The binder covers a largely helical surface of a bacterial polymerase nucleotidyl transferase domain-containing protein. The surface comprises a leucine-rich helix, the loop leading into it, and nearby strand, loop and helical segments bearing several arginines. The binder is an 89-residue miniprotein. All structures and binding changes described here are computed, and none is measured in the laboratory.

Target sequence: MDLEALRTRREAILSLCARHGAVRVRVFGSVARGEARGDSDLDLLVVFEEGRTLLDHARLKLALEGLLGVRVDVVSERGLAPRLREQVLREAIPL

Starting binder sequence: SAKEELKALYSIFLKLLEKNKNNKQYAYKLARLLRILEKLIKSKNIDKKFDKVAPFFDIYFRFGEDDPEDPIENITEEQFEKLEKVVNE

In silico complex, binder last:
Amino acid sequence: MDLEALRTRREAILSLCARHGAVRVRVFGSVARGEARGDSDLDLLVVFEEGRTLLDHARLKLALEGLLGVRVDVVSERGLAPRLREQVLREAIPL
Amino acid sequence: SAKEELKALYSIFLKLLEKNKNNKQYAYKLARLLRILEKLIKSKNIDKKFDKVAPFFDIYFRFGEDDPEDPIENITEEQFEKLEKVVNE
């Protein structure tokens, strides 16, 4: 799945994210770099609202995989080490 | 299903561990969580055990307002021991 194909599903993706309390949705990794292959994971960077849990995170991952038919790696910005967070944020682009 | 949710958590923690190898404390906590999840996923009483541990996630594994309140970094030894007791029953 490339970035253009992903963006045709933008509204549905953002709606699922909002349902699970995930905001500030961005793409990073191979899709953001234009290097995605057919077997590449989709990497999404999100911020979970206060009070959401690791179960909300897991449920969002499952819902997105069901919607998109690909593996989705949902990464919480707050769950990244500061140095790795900086690297990911430089790469990340808005959906 | 409980099994699908636990497998999704396992995948999330595995990816976090890969990204955080150099943070010893964080990596230790992630590795311990992965072992707990593996035991839960393999349990013949998975639904009953999931019902016991799910409230723990709702109470202790919450995303905070500020950056330093990463739920995984804040897990205490006592909280780990409680989780492990449930999975080892």
């Amino acid at each position: 799945m490339d970035l253009e194909a992903l963006r045709t599903r933008r509204e549905a993706i953002l709606s699922l994210c909002a349902r699970h309390g995930a905001v500030r949705v961005r793409v990073f990794g191979s899709v953001a770099r234009g290097e995605a292959r057919g077997d590449s994971d989709l990497d999404l960077l999100v911020v979970f609202e206060e009070g959401r849990t690791l179960l909300d995170h897991a449920r969002l991952k499952l819902a997105l995989e069901g919607l998109l038919g690909v593996r989705v790696d949902v990464v919480s910005e707050r769950g990244l080490a500061p140095r790795l967070r900086e690297q990911v944020l430089r790469e990340a682009i808005p959906l | 299903s409980a099994k699908e949710e636990l497998k999704a958590l396992y995948s999330i923690f595995l990816k976090l561990l890969e990204k955080n190898k150099n943070n010893k404390q964080y990596a230790y906590k992630l590795a311990r969580l992965l072992r707990i999840l593996e035991k839960l996923i393999k349990s013949k009483n998975i639904d009953k055990k999931f019902d016991k541990v799910a409230p723990f996630f709702d109470i202790y594994f919450r995303f905070g307002e500020d950056d330093p309140e990463d739920p995984i970094e804040n897990i205490t030894e006592e909280q780990f021991e409680k989780l492990e007791k449930v999975v080892n029953e």

Each step mutates the parent, the best design so far, and is compared with it. Mutations always refer to the binder.

## Step 1: A8G/F57L

A8, in the binder's first helix, packs against target A58 and L62, while F57, in its third helix, rests on target L55. In the A8G/F57L variant, predicted recognition of the target is far poorer, and the starting design remains the parent. No reliable bound arrangement emerges. Glycine removes a methyl group and tends to destabilize helices, and leucine gives up an aromatic face, so either could be responsible.

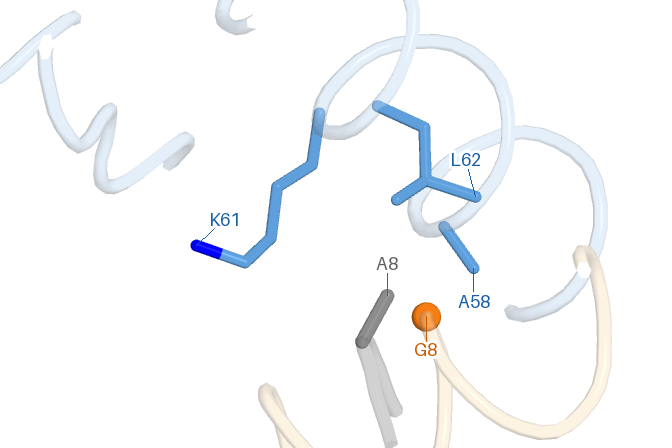
A8G beside target A58, K61 and L62, with the old side chain in gray, the new one in orange and target residues in blue. In every panel, a dashed line is a polar contact in that particular model; the text goes by what most predictions agree on, which may be fewer bonds.

## Step 2: E4L/I12V/F61M

In the first helix, E4 grazes target L62 and I12 lies against target H57, A58 and K61. Loop residue F61 packs on target L54 and shares a backbone hydrogen bond with it. Carrying E4L/I12V/F61M, the modelled complex appears less stable than the parent, which is kept. L4 and M61 preserve the old contacts, but V12 reaches only H57, suggesting that valine is too short. Binder K15 also loses its salt bridge to target D41, and binder R62 its hydrogen bond to target G51.

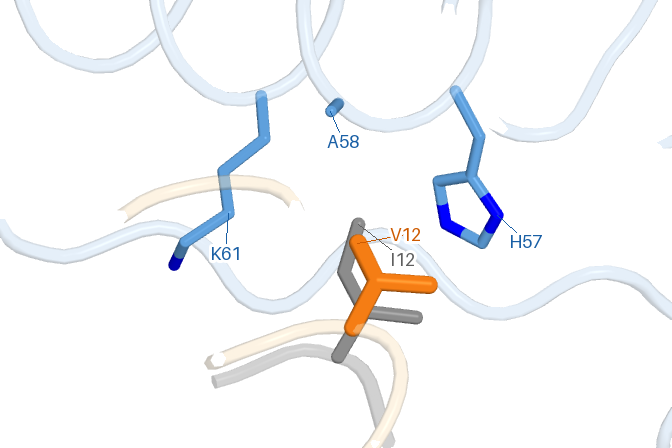
I12V beside target H57, A58 and K61.

## Step 3: F63E/E65Y

Binder loop residue F63 packs against target F48, R52, T53, L54 and S76, and pairs its backbone with G51 and R52. Binder E65 lies against the like-charged target E50. Swapped into the parent, F63E/E65Y is predicted to impair binding and is discarded. E63 only brushes target E50 and G51, Y65 finds no lasting partner, and binder F61 and R62 lose their hydrogen bonds to the target. A carboxylate probably cannot replace the ring in this partly nonpolar site, although the mutations are not tested separately.

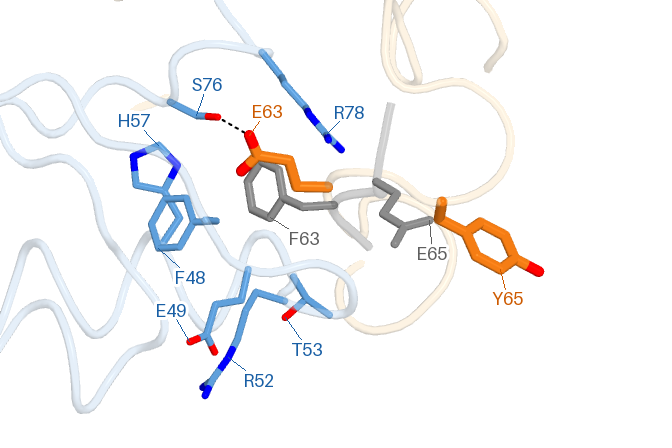
F63E/E65Y with target F48, R52, T53, H57 and S76.

## Step 4: K19D

K19, at the end of the binder's first helix, packs against target L84. The K19D variant gains predicted affinity and becomes the parent. D19 retains that contact, and its backbone now hydrogen-bonds to target R83, although the salt bridge between binder K15 and target D41 disappears. Replacing a positive charge with a negative one plausibly suits the neighboring arginine.

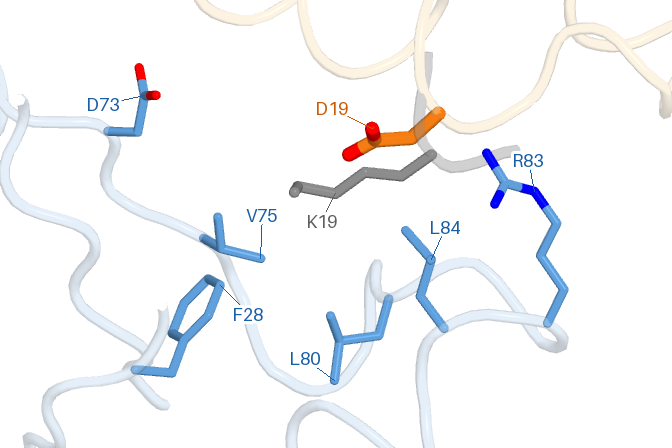
K19D near target L80, R83 and L84.

## Step 5: D58L/F63A/G64N

D58, in the binder's third helix, grazes target T53. In the following loop, F63 engages target G51, R52, T53 and F48, and G64 lightly touches target E50 and R78. The computed effect of D58L/F63A/G64N is a large drop in affinity, and the variant is rejected. L58 packs on target T53 and L55, but neither A63 nor N64 holds a contact, and binder F61 loses its backbone bond to target L54. As in step 3, removal of the F63 ring is a likely contributor.

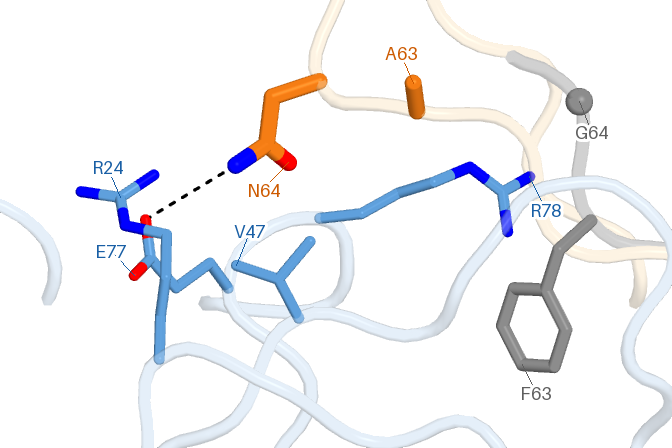
F63A/G64N with target R24, V47, E77 and R78, the old binder laid onto the new pose.

## Step 6: E5L/N20W

E5, in the binder's first helix, touches target R59 and L62 and forms a salt bridge with R59. N20, just beyond that helix, contacts target A81. Grafting E5L/N20W onto the parent improves its modelled grip, and both mutations are carried forward. L5 gives up the salt bridge but packs on target A58, R59 and L62. W20 spreads across target G79, L80, A81 and P82 and hydrogen-bonds to the G79 backbone. The added nonpolar packing or the new bond could explain the gain, which cannot be assigned to either mutation alone.

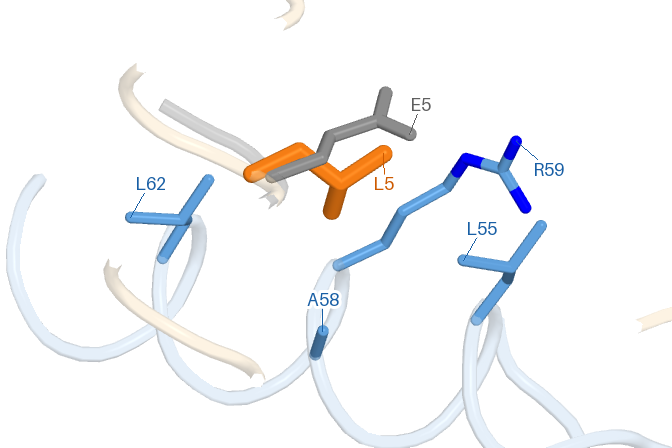
E5L beside target L55, A58, R59 and L62.

## Step 7: D58N

Binder D58 makes only glancing contact with target T53 and L55. In the D58N variant, predicted recognition is intact, and the parent is retained. N58 is equally peripheral, so the negative charge seems to matter little here.

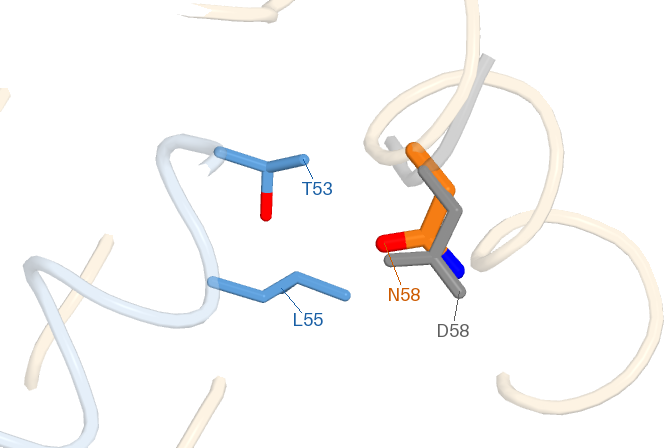
D58N beside target T53 and L55.

## Step 8: A8W

Binder A8 faces the leucine-rich target helix at A58 and L62. Carrying A8W, the modelled complex appears far less stable, and the mutation is dropped. No bound arrangement is predicted with confidence. The helices probably approach too closely here to accommodate an indole ring.

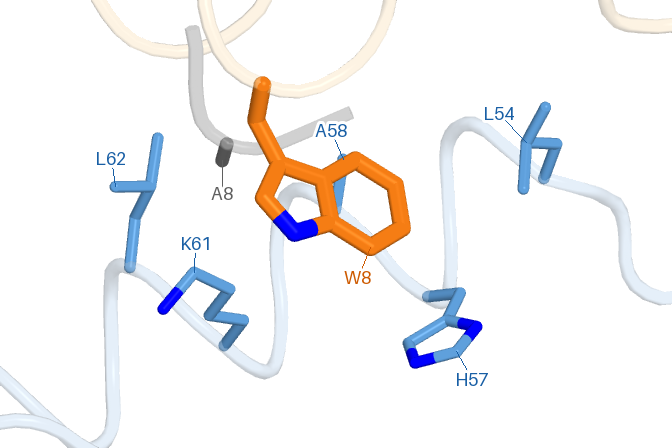
A8W with target L54, H57, A58, K61 and L62.

## Step 9: F63Y

Binder F63 packs on target F48 and R52 through L54, with backbone bonds to G51 and R52. Swapped into the parent, F63Y does not appreciably alter predicted binding and is not adopted. Y63 keeps the backbone pairing and much of the packing, and adds a hydrogen bond to target H57. That bond may merely repay the cost of taking a hydroxyl group out of water.

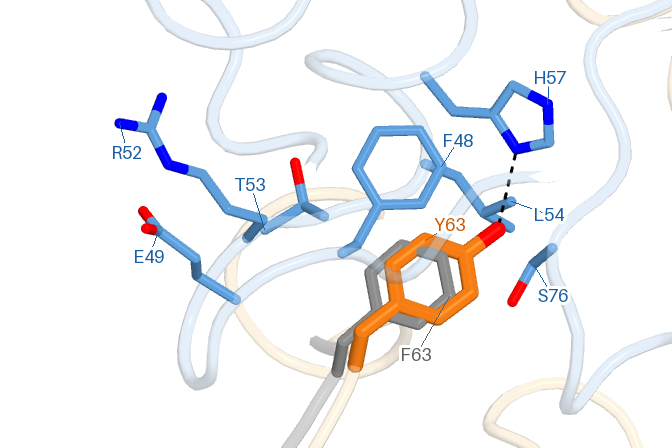
F63Y among target F48, R52, T53, L54, H57 and S76.

## Step 10: I12A/W20Q/D70E

Binder I12 contacts target H57, A58 and K61, W20 covers target G79 through P82, and loop residue D70 skims target R78 and G79. The I12A/W20Q/D70E variant loses much of its predicted affinity and is discarded. It has no dependable docked arrangement. Shortening I12, as in step 2, may be costly, but the other mutations prevent a firm attribution.

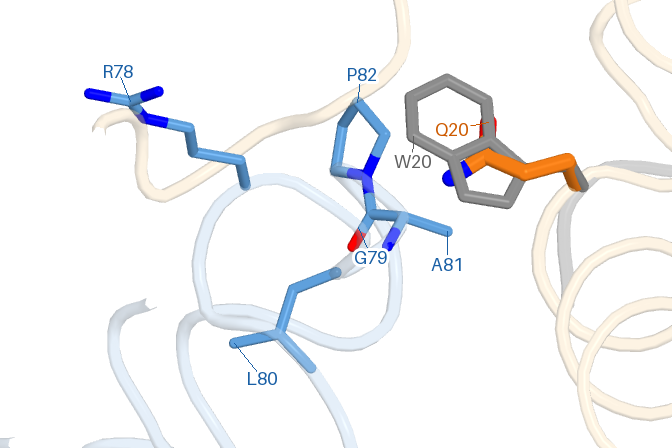
W20Q with target R78 through P82, the variant laid onto the earlier design's pose.

## Step 11: S11A/K15R

In the binder's first helix, S11 just reaches target K61, and K15 packs on target D73 and V75. The computed effect of S11A/K15R on affinity is negligible, so the parent stands. A11 remains marginal, while R15 forms salt bridges with target D43 and D73. These bring no evident benefit, perhaps because water competes well for the charged groups.

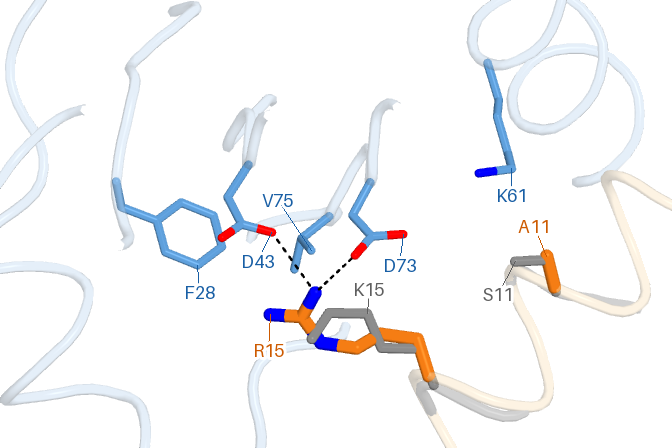
S11A/K15R with target D43, K61, D73 and V75.

## Step 12: S11A/A54V/E65M

Binder S11 grazes target K61, A54 in the third helix grazes target L55, and binder E65 sits near target E50. Grafting S11A/A54V/E65M onto the parent leaves its modelled grip about the same, and none is kept. V54 packs on L55 and M65 on E50, removing the like-charge pairing. Lost contacts, from binder E4 to target L62 and from binder L16 to target G79, may offset these additions.

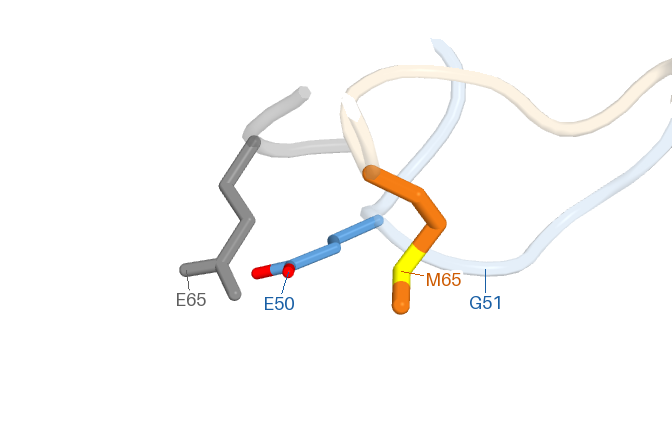
E65M beside target E50 and G51.

## Step 13: A8I/E18Q

In the binder's first helix, A8 packs on target A58 and L62, and the E18 backbone hydrogen-bonds to target R83. In the A8I/E18Q variant, predicted recognition is poorer, and the parent is kept. I8 additionally reaches target K61, but binder E4 and L5 lose touch with target L62, and Q18 has no stable contact. Isoleucine may push the helices apart, consistent with A8W, though the change at position 18 could also contribute.

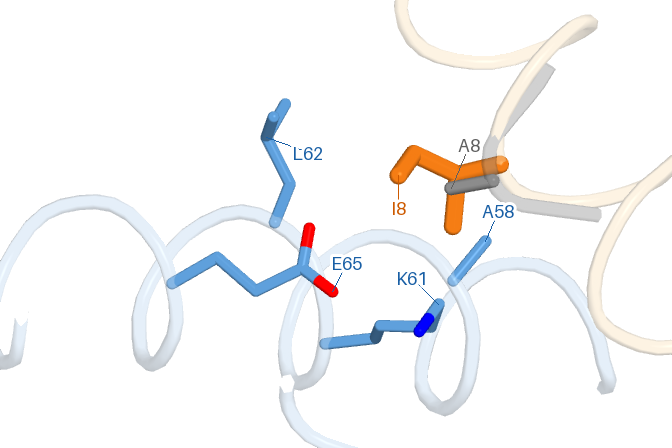
A8I beside target A58, K61, L62 and E65.

## Step 14: R62P/F63Y

Binder loop residue R62 lies against target G51 and T53, next to F63 and its backbone pairing with target G51 and R52. Carrying R62P/F63Y, the modelled complex appears about as stable as the parent, which stays. The contacts nevertheless rearrange. P62 only skims target R78, while Y63 abandons the pairing, hydrogen-bonds to target H57 and extends to R78 and G79. Binder F61 loses its backbone bond to target L54, but binder F57 gains such bonds to L54 and L55, possibly compensating.

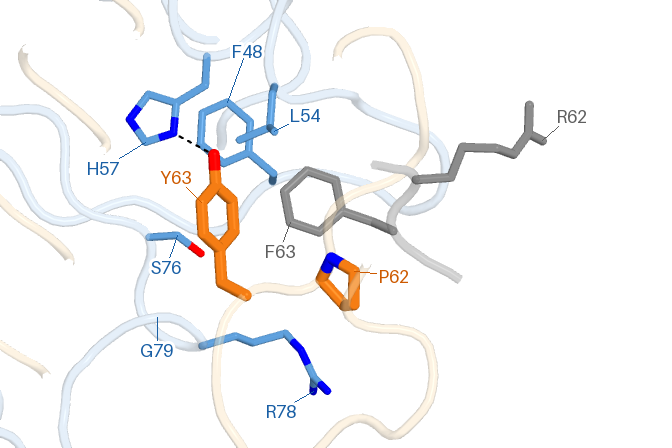
R62P/F63Y with target F48, L54, H57, S76, R78 and G79, the old binder laid onto the new pose.

## Step 15: F13V/D58N/G64S

F13, in the binder's first helix, packs on target L54. Binder D58 grazes target T53 and L55, and the G64 backbone hydrogen-bonds to target R78. Swapped into the parent, F13V/D58N/G64S boosts predicted binding, and the variant becomes the new parent. V13 has no persistent target contact, while N58 and S64 behave like their predecessors, so the mutated residues' own contacts do not explain the gain. Elsewhere, binder F50 packs on target L55 and the binder E65 backbone bonds to target E50. Since D58N alone was neutral, an indirect effect of F13V or G64S is plausible.

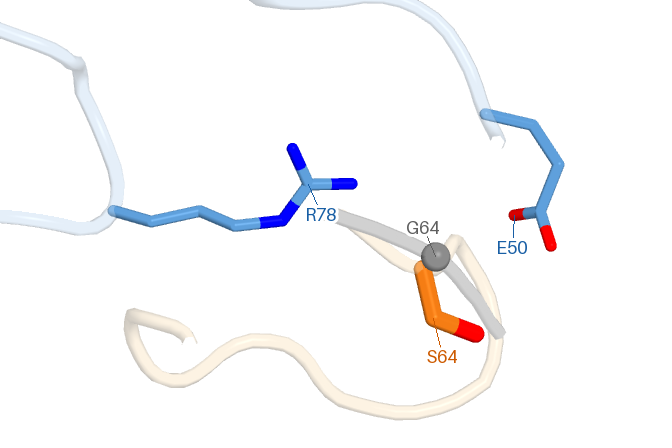
G64S with target E50 and R78.

## Step 16: F63Y

In this parent, binder F63 packs on target F48, R52, T53 and R78 and retains its backbone pairing. The F63Y variant keeps roughly the same predicted affinity and is not carried forward. Y63 preserves the pairing, exchanges R78 for S76 and again hydrogen-bonds to target H57. The ring, rather than the hydroxyl, seems to be what counts.

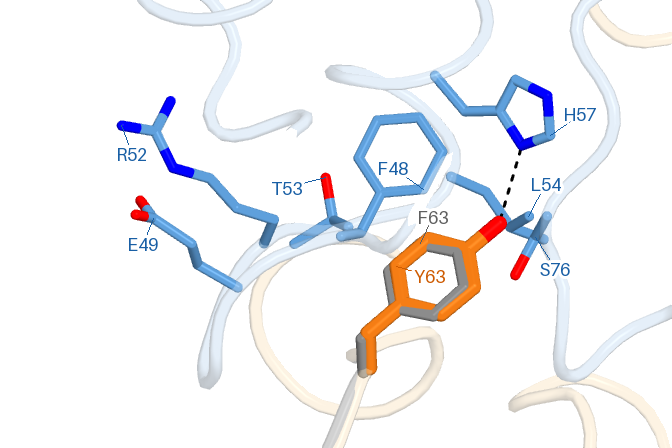
F63Y among target F48, R52, T53, H57 and S76.

## Step 17: W20H

Binder W20 covers target G79 through P82 and hydrogen-bonds to the G79 backbone. The computed effect of W20H is essentially unchanged affinity, and tryptophan is retained. H20 keeps the hydrogen bond but packs only on A81. A ring with an NH donor may therefore matter more than the full breadth of the indole.

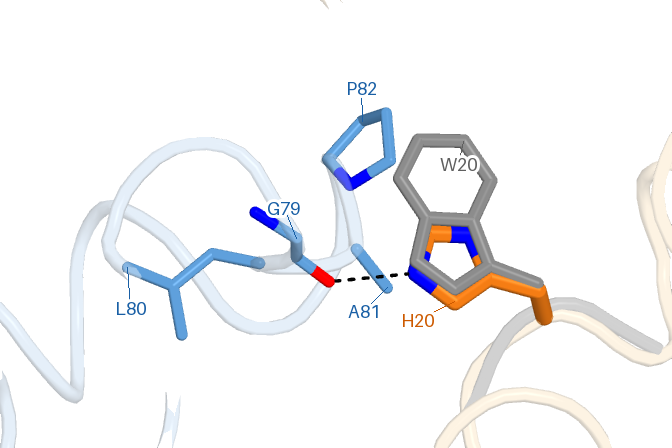
W20H beside target G79, L80, A81 and P82.

## Step 18: R62P

Binder R62 packs against target G51. Grafting R62P onto the parent loosens its modelled grip, and the mutation is rejected. P62 makes no lasting contact, binder F61 loses its backbone bond to target L54, and binder F63 leaves target F48 while gaining a backbone bond to G79. Proline probably reshapes the loop. It was tolerated in step 14, where Y63 or the different parent may have allowed compensation.

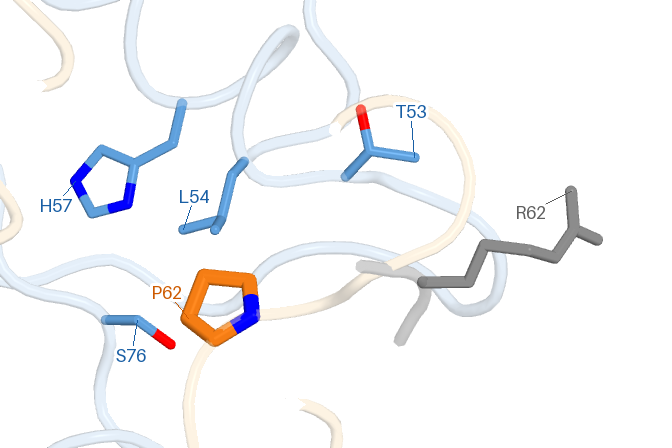
R62P with target T53, L54, H57 and S76, the old binder laid onto the new pose.

## Overall design and target preferences

The best design comes from step 15 and carries E5L/F13V/K19D/N20W/D58N/G64S. Its interface is modelled with confidence, and its predicted binding is far better than that of the starting design.

Final binder sequence: SAKELLKALYSIVLKLLEDWKNNKQYAYKLARLLRILEKLIKSKNIDKKFDKVAPFFNIYFRFSEDDPEDPIENITEEQFEKLEKVVNE

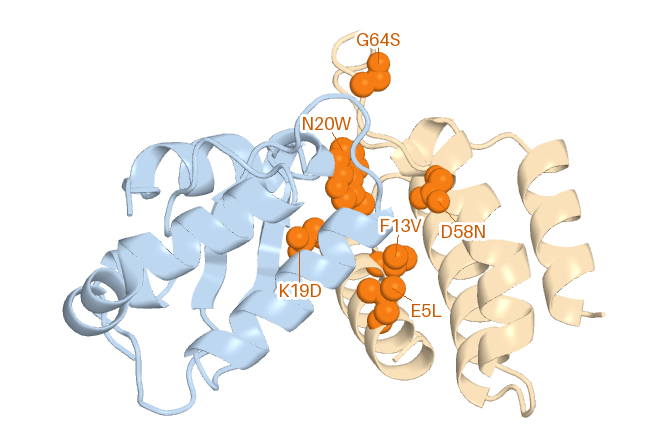
The whole final complex, with the target in pale blue, the binder in pale orange and side chains that differ from the start as orange spheres.

Against the target helix spanning L54 to L62, the predictions favor a closely fitted nonpolar face: leucine at binder position 5, alanine at 8 and isoleucine at 12. Binder L9, F50, F57 and F61 cover target L54 and L55. Enlarging position 8 is disfavored, and every variant that shortens position 8 or 12 also fares worse, though always alongside other mutations.

At the target's F48 to T53 loop, the predictions favor phenylalanine or tyrosine at binder position 63, within a loop whose backbone can pair with target G51, R52 and L54. Small or acidic residues at 63 and proline at 62 are best avoided.

Along target G79 to L84, they favor aspartate over lysine at binder position 19, and tryptophan or histidine at 20 to donate a hydrogen bond to G79. Extra salt bridges from position 15, or removal of the like charge at 65, bring no predicted advantage in the combinations tested.